Side-chain recognition between a minibinder and UPF0102 protein A3F18_02925

Target, the bacterial UPF0102 protein A3F18_02925: MSLQRGLKAEEVAKNYLIKNGLKWIGSNYRSRFGEIDLIMTEKTSLVFVEVRYRRSLDFGLAYETISAKKKRKLRLTALQYIAHNKLYQNTPLRFDVIGLQGEPMLIEWIKNAF

Starting binder, 77 residues: NSEREDTRRLLRLFRKERKSVEAGAPVDEARFEREVKKAGGASRRKLIEDYELRKRARKHKIRLLREAERELEEMLA

A model of the two together, with the target as the first chain:
């Protein structure tokens, strides 16, 4: 897996979400707990997005689930973002997953994934 | 150390945010009921869905903050 492939996957996910009406706020927001790939808004909600890319090497492979530890890190990081940004004090928040698989890339968007 | 101080600062911020959400106006149920009575068909359905989404989102945010607070408290223990 190359760094170039990961950066392309994030750009594809960002452009897909924009095409579907979301507004891009930022990328790669880091805390000492972890990193959020994309931060978007959808009208009334702040949307934190995890982007996952997998090559389609075999038929029947299940999508990899996000571990409980990873979910905790993402939540802590997202809440830090909100705490430092008063504009979102009363804004609903959610966590979405964009799955990118294979070539050509198939896109799966899971809203409220956790 | 500075990591512990950062954790304490973040815990205070999370507690403040949670209390702010808890103290903020819940969804104005009386206004919602008036709006639903005036709306018909697809508009009514959309209003109900949006109302329920906002109620769930508020509860979800409070739950996330409580869980994050506990995690930070454990780091300080």

The site centres on a target helix carrying L76, L79, Q80, I82, A83 and H84. A loop from Y88 to P92 leads into a strand at L93, and other loops supply R32, F33 and T44. The binder's first helix runs from target R32 across to Q89, while its second runs back from P92 to F33.

Every structure and outcome here is computed, and none comes from experiment. Each design is made from and compared with the baseline, the best design so far. All edits are to the binder.

1. H60Q scores above the starting design and becomes the baseline. The histidine, on the second helix, only grazes target L93, whereas glutamine rests against it and hydrogen-bonds to its backbone. A flexible, neutral amide may be the better fit for this strand. Binder L13 also gains contact with target H84, although binder D6 loses its salt bridge to target R32.

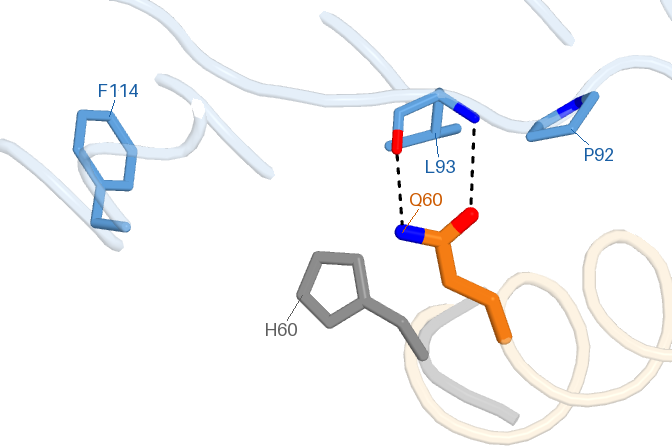
H60Q near target P92, L93 and F114, with the old side chain in gray, the new one in orange and target residues in blue. Here and below, any dashes link polar atoms that lie close in one sampled model; a bond that most other predictions lack is treated as absent in the text.

2. A57G is predicted to be helpful and is carried forward. Alanine in the second helix presses against target T91 and P92, while glycine only skims N90, T91 and P92. Removing the methyl group may let the helix settle better against this loop. In keeping with that idea, binder R58 now meets target N90, and binder E17 hydrogen-bonds to target Q89.

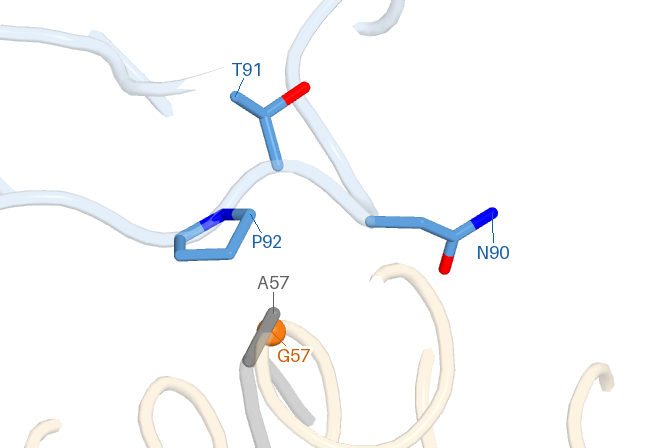
A57G beside target N90, T91 and P92.

3. F14Y scores far below the baseline and is dropped. Phenylalanine in the first helix lies against target L79 and Q80. Tyrosine keeps L79 and hydrogen-bonds to the backbone of target L76, but binder K61 loses its bonds to the backbone of target Y88 and T91. Accommodating the hydroxyl probably shifts the binder, so that a new hydrogen bond costs more than it returns.

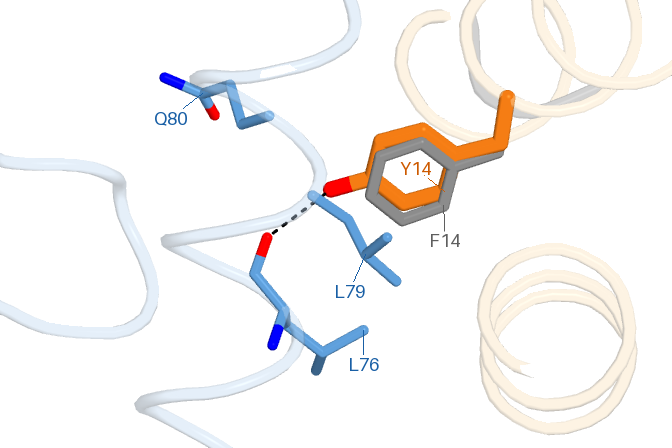
F14Y with target L76, L79 and Q80.

4. L13Q + R56M is predicted to be very harmful, and neither edit is kept. Binder L13 covers target A83 and H84, and binder R56 brushes target P92, but neither replacement holds a lasting contact. Binder E17 and V21 also lose contacts with target Q89. Making position 13 polar is a plausible cause, though the two edits are not tested apart.

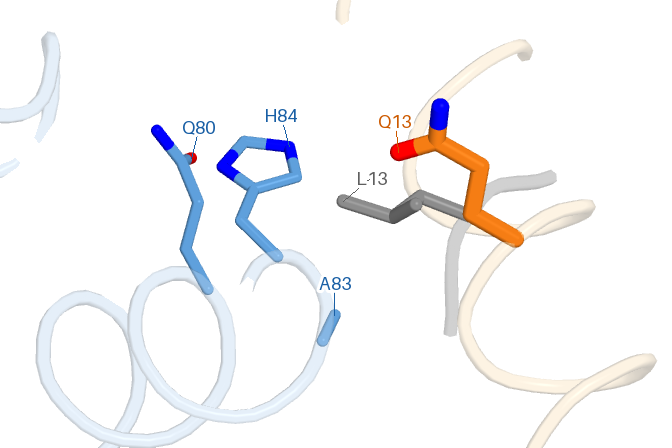
L13Q facing target Q80, A83 and H84.

5. F14Y + K61M scores below the baseline, which stands. Tyrosine again keeps target L79 and gives up Q80. Binder K61 donates hydrogen bonds to the backbone of target Y88, Q89 and T91; methionine cannot, and simply lies against target I82 and Y88. Since F14Y alone fares worse than this pair, the decline cannot be assigned to K61M.

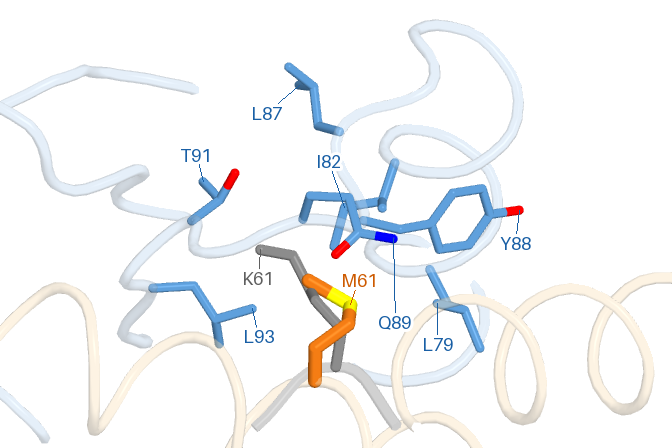
K61M among target I82, Y88, Q89, T91 and L93.

6. E3Y + R58Y scores far below the baseline and is discarded. Binder E3 forms a salt bridge with target R32, whereas Y3 only glances off target F33. Binder R58 leans on target N90, which Y58 hardly reaches. The bulky rings may be poor substitutes for flexible, charged side chains at these polar loops, but their shares of the loss are unknown.

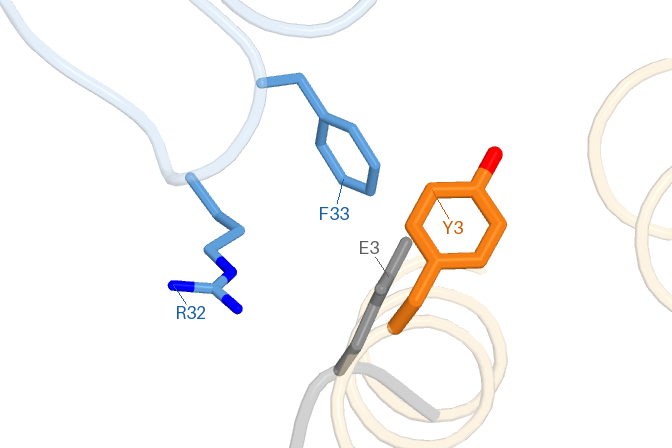
E3Y near target R32 and F33.

7. L65M is predicted to be harmless, but brings no gain, so leucine stays. Both side chains reach from the second helix to target L79. This hydrophobic contact appears to accept either shape.

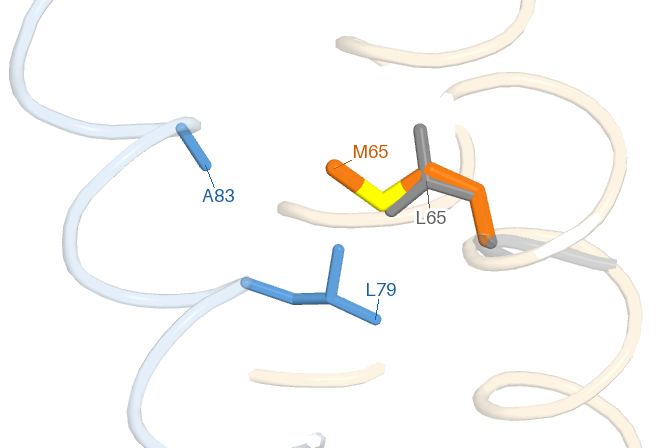
L65M alongside target L79 and A83.

8. E3D + Q60H is predicted to be harmful and is not adopted. Aspartate keeps the charge of binder E3 but, being one carbon shorter, loses the salt bridge to target R32. The restored histidine does bond to the backbone of target L93 here, so that bond is not unique to glutamine. Design 1 suggests that the reversal contributes, and the shorter acid may do so too.

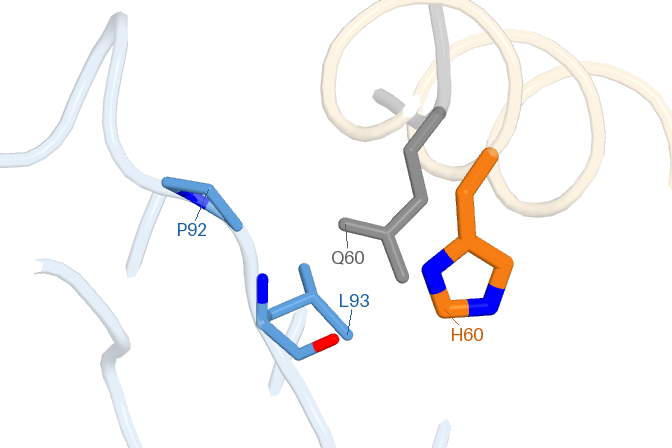
Q60H next to target P92 and L93.

9. E17K scores level with the baseline, which keeps glutamate. In the first helix, E17 touches target A83, pairs with K86 and hydrogen-bonds to Q89. Lysine instead lies along target I82 and A83 and bonds to the backbone of N85. The new contacts seem to compensate for the old, even with the charge reversed.

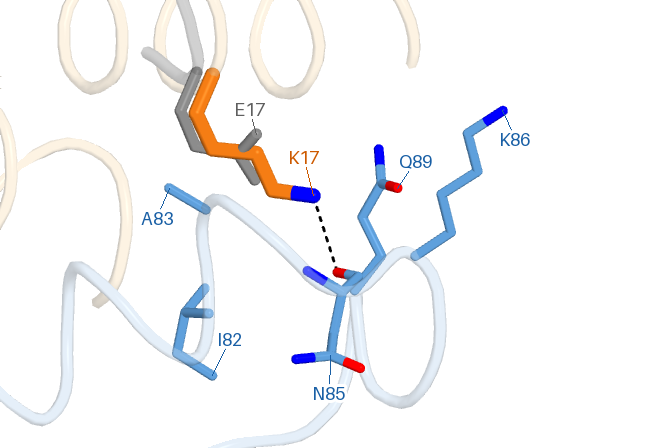
E17K with target I82, A83, N85, K86 and Q89.

10. L53I + K61R scores above the baseline, and both edits are carried forward. Isoleucine meets target T44 and P92 just as leucine does. Arginine retains the lysine's contact with target I82 and its bonds to the backbone of Y88, Q89 and T91, while giving up L93. Its broad guanidinium group may suit those carbonyls better, but the contacts change little and neither edit can claim the gain alone.

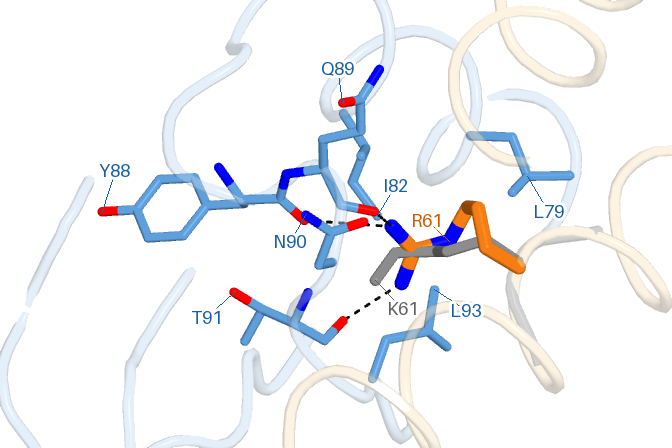
K61R amid target I82, Y88, Q89, T91 and L93.

11. E17L + Q60Y scores far below the new baseline and is set aside. Leucine still touches target Q89 but cannot hydrogen-bond to it. Tyrosine stays against target L93, yet its hydrogen bond goes to the backbone of target F114 instead. Binder L13 also comes away from target A83 and H84. The earlier tolerance at position 17 casts suspicion on Q60Y, without clearing E17L.

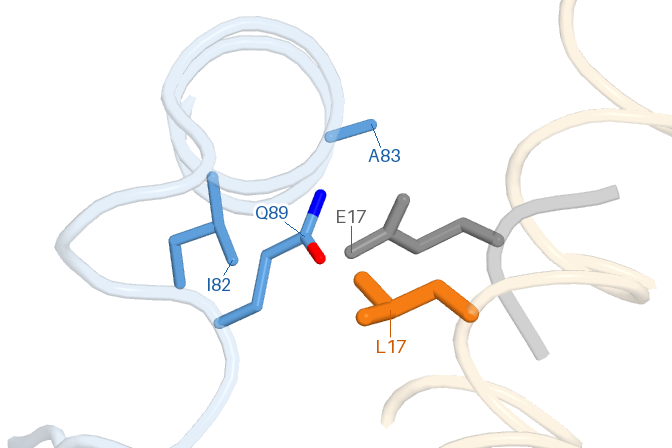
E17L near target I82, A83 and Q89.

12. D6H is predicted to be harmless, and the baseline is unchanged. Aspartate, early in the first helix, forms a salt bridge with target R32 in this baseline. Histidine keeps the contact without the bridge, which suggests that this peripheral charge pair adds little.

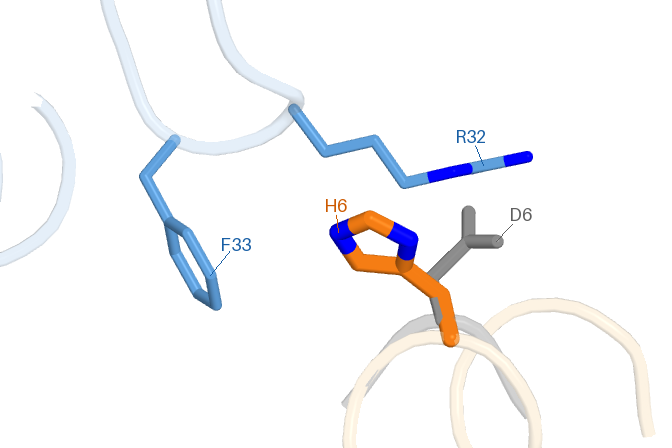
D6H beside target R32 and F33.

13. M75L scores about the same as the baseline and is not retained. Methionine, near the end of the second helix, rests on target F33, which the shorter leucine scarcely reaches. A new contact between binder L72 and target L76 may offset the loss.

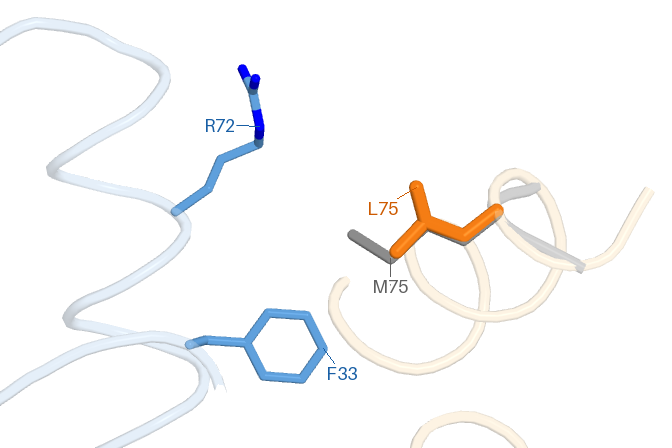
M75L with target F33 and R72.

14. L10M is predicted to make no real difference, so leucine remains. Both side chains extend from the first helix to target F33 and Q80, and methionine also reaches L76. The position seems to accept either hydrophobic residue, with no evident reward for the wider contact.

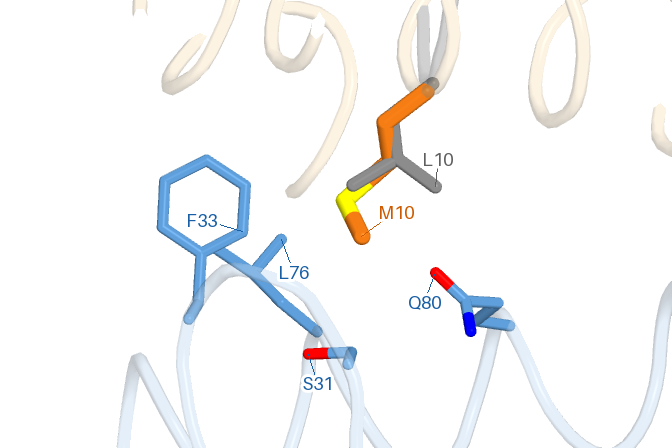
L10M among target S31, F33, L76 and Q80.

15. Q60K scores below the baseline and is dropped. Lysine abandons both the packing and the backbone bond that glutamine makes with target L93, and hydrogen-bonds to target N112 instead. On the other helix, binder L13 loses target H84 and binder E17 loses target A83. The longer, charged side chain apparently fits this strand less well than the amide.

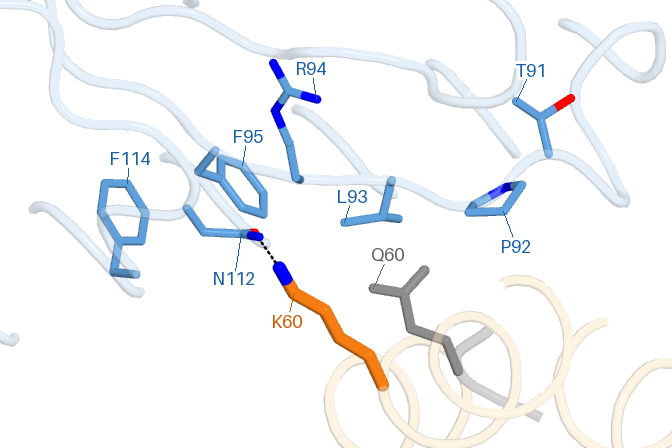
Q60K near target P92, L93, R94, N112 and F114.

16. G57A is predicted to be strongly harmful, and glycine stays. Alanine turns a light approach to target N90, T91 and P92 into firm contact, while binder E17 and V21 lose their hold on target Q89. Together with design 2, this suggests that the methyl group acts as a wedge, adding local contact at the expense of the overall fit.

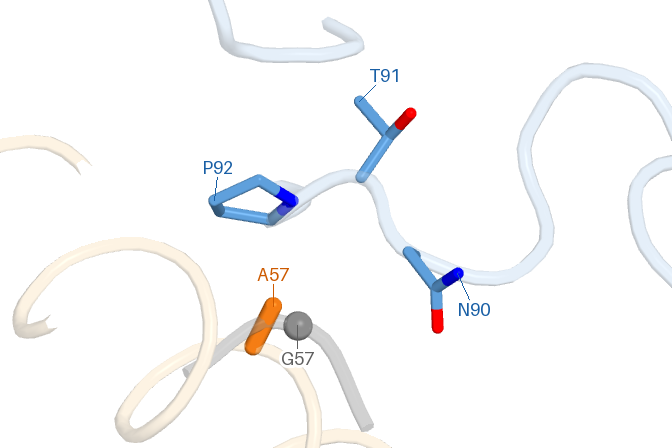
G57A facing target N90, T91 and P92.

17. L65V scores below the baseline and is not kept. Leucine sits against target L79, but the shorter, beta-branched valine only just touches it, and binder E17 loses its contacts with target Q89. Because methionine is tolerated here, the likely requirement is reach as well as hydrophobicity.

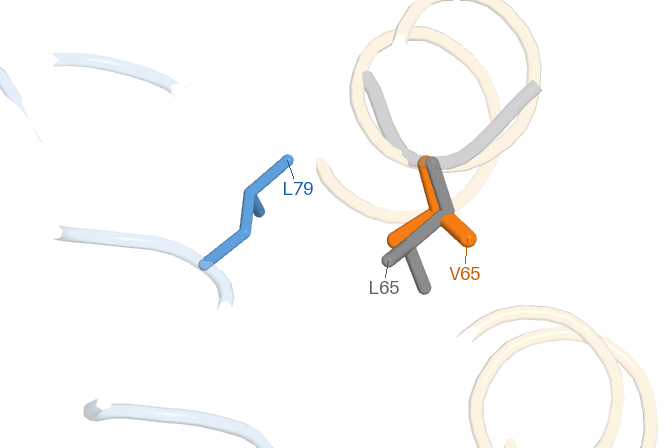
L65V opposite target L79.

The best design is design 10, which carries L53I + A57G + H60Q + K61R. It scores far above the starting binder, and its interface is predicted with confidence.

Its sequence: NSEREDTRRLLRLFRKERKSVEAGAPVDEARFEREVKKAGGASRRKLIEDYEIRKRGRKQRIRLLREAERELEEMLA

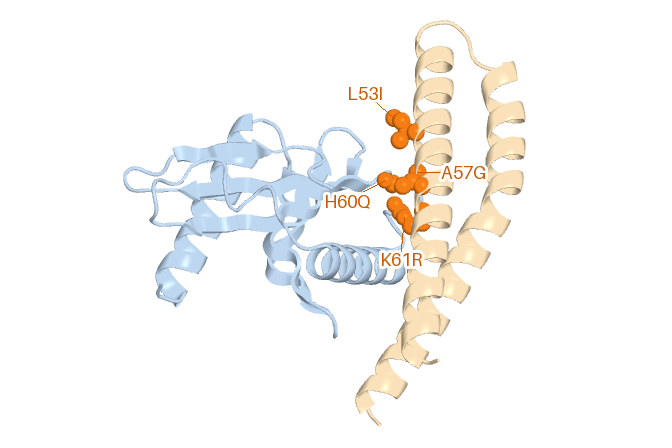
The whole final complex, with the target in pale blue, the binder in pale orange and the side chains that differ from the start as orange spheres.

Against this target, the predictions favor a hydrophobic core bordered by hydrogen bonds to the target's backbone. Binder L10, L13, F14, L64 and L65 cover the target helix from L76 to H84, while binder L10, L72 and M75 gather around target F33. Position 14 prefers phenylalanine to tyrosine, and position 65 calls for the reach of leucine or methionine. Leucine is also the safer choice at 13, although the evidence comes from a paired edit.

At the target's Y88 to L93 segment, the predictions favor glycine at binder position 57, where even alanine is costly, and glutamine at 60, bonded to the L93 backbone. Histidine and lysine do less well at 60, as perhaps does tyrosine. The best design places a long hydrogen-bond donor, arginine, at 61 against the loop's carbonyls, though its advantage is seen only together with isoleucine at 53.

Binder positions 6, 10, 17 and 75 each tolerate an alternative, and glutamate at 3, beside target R32, is worth keeping on the limited evidence of paired edits. The changes the predictions most clearly warn against are small ones: an added hydroxyl at 14, an added methyl at 57 and a shortened side chain at 65.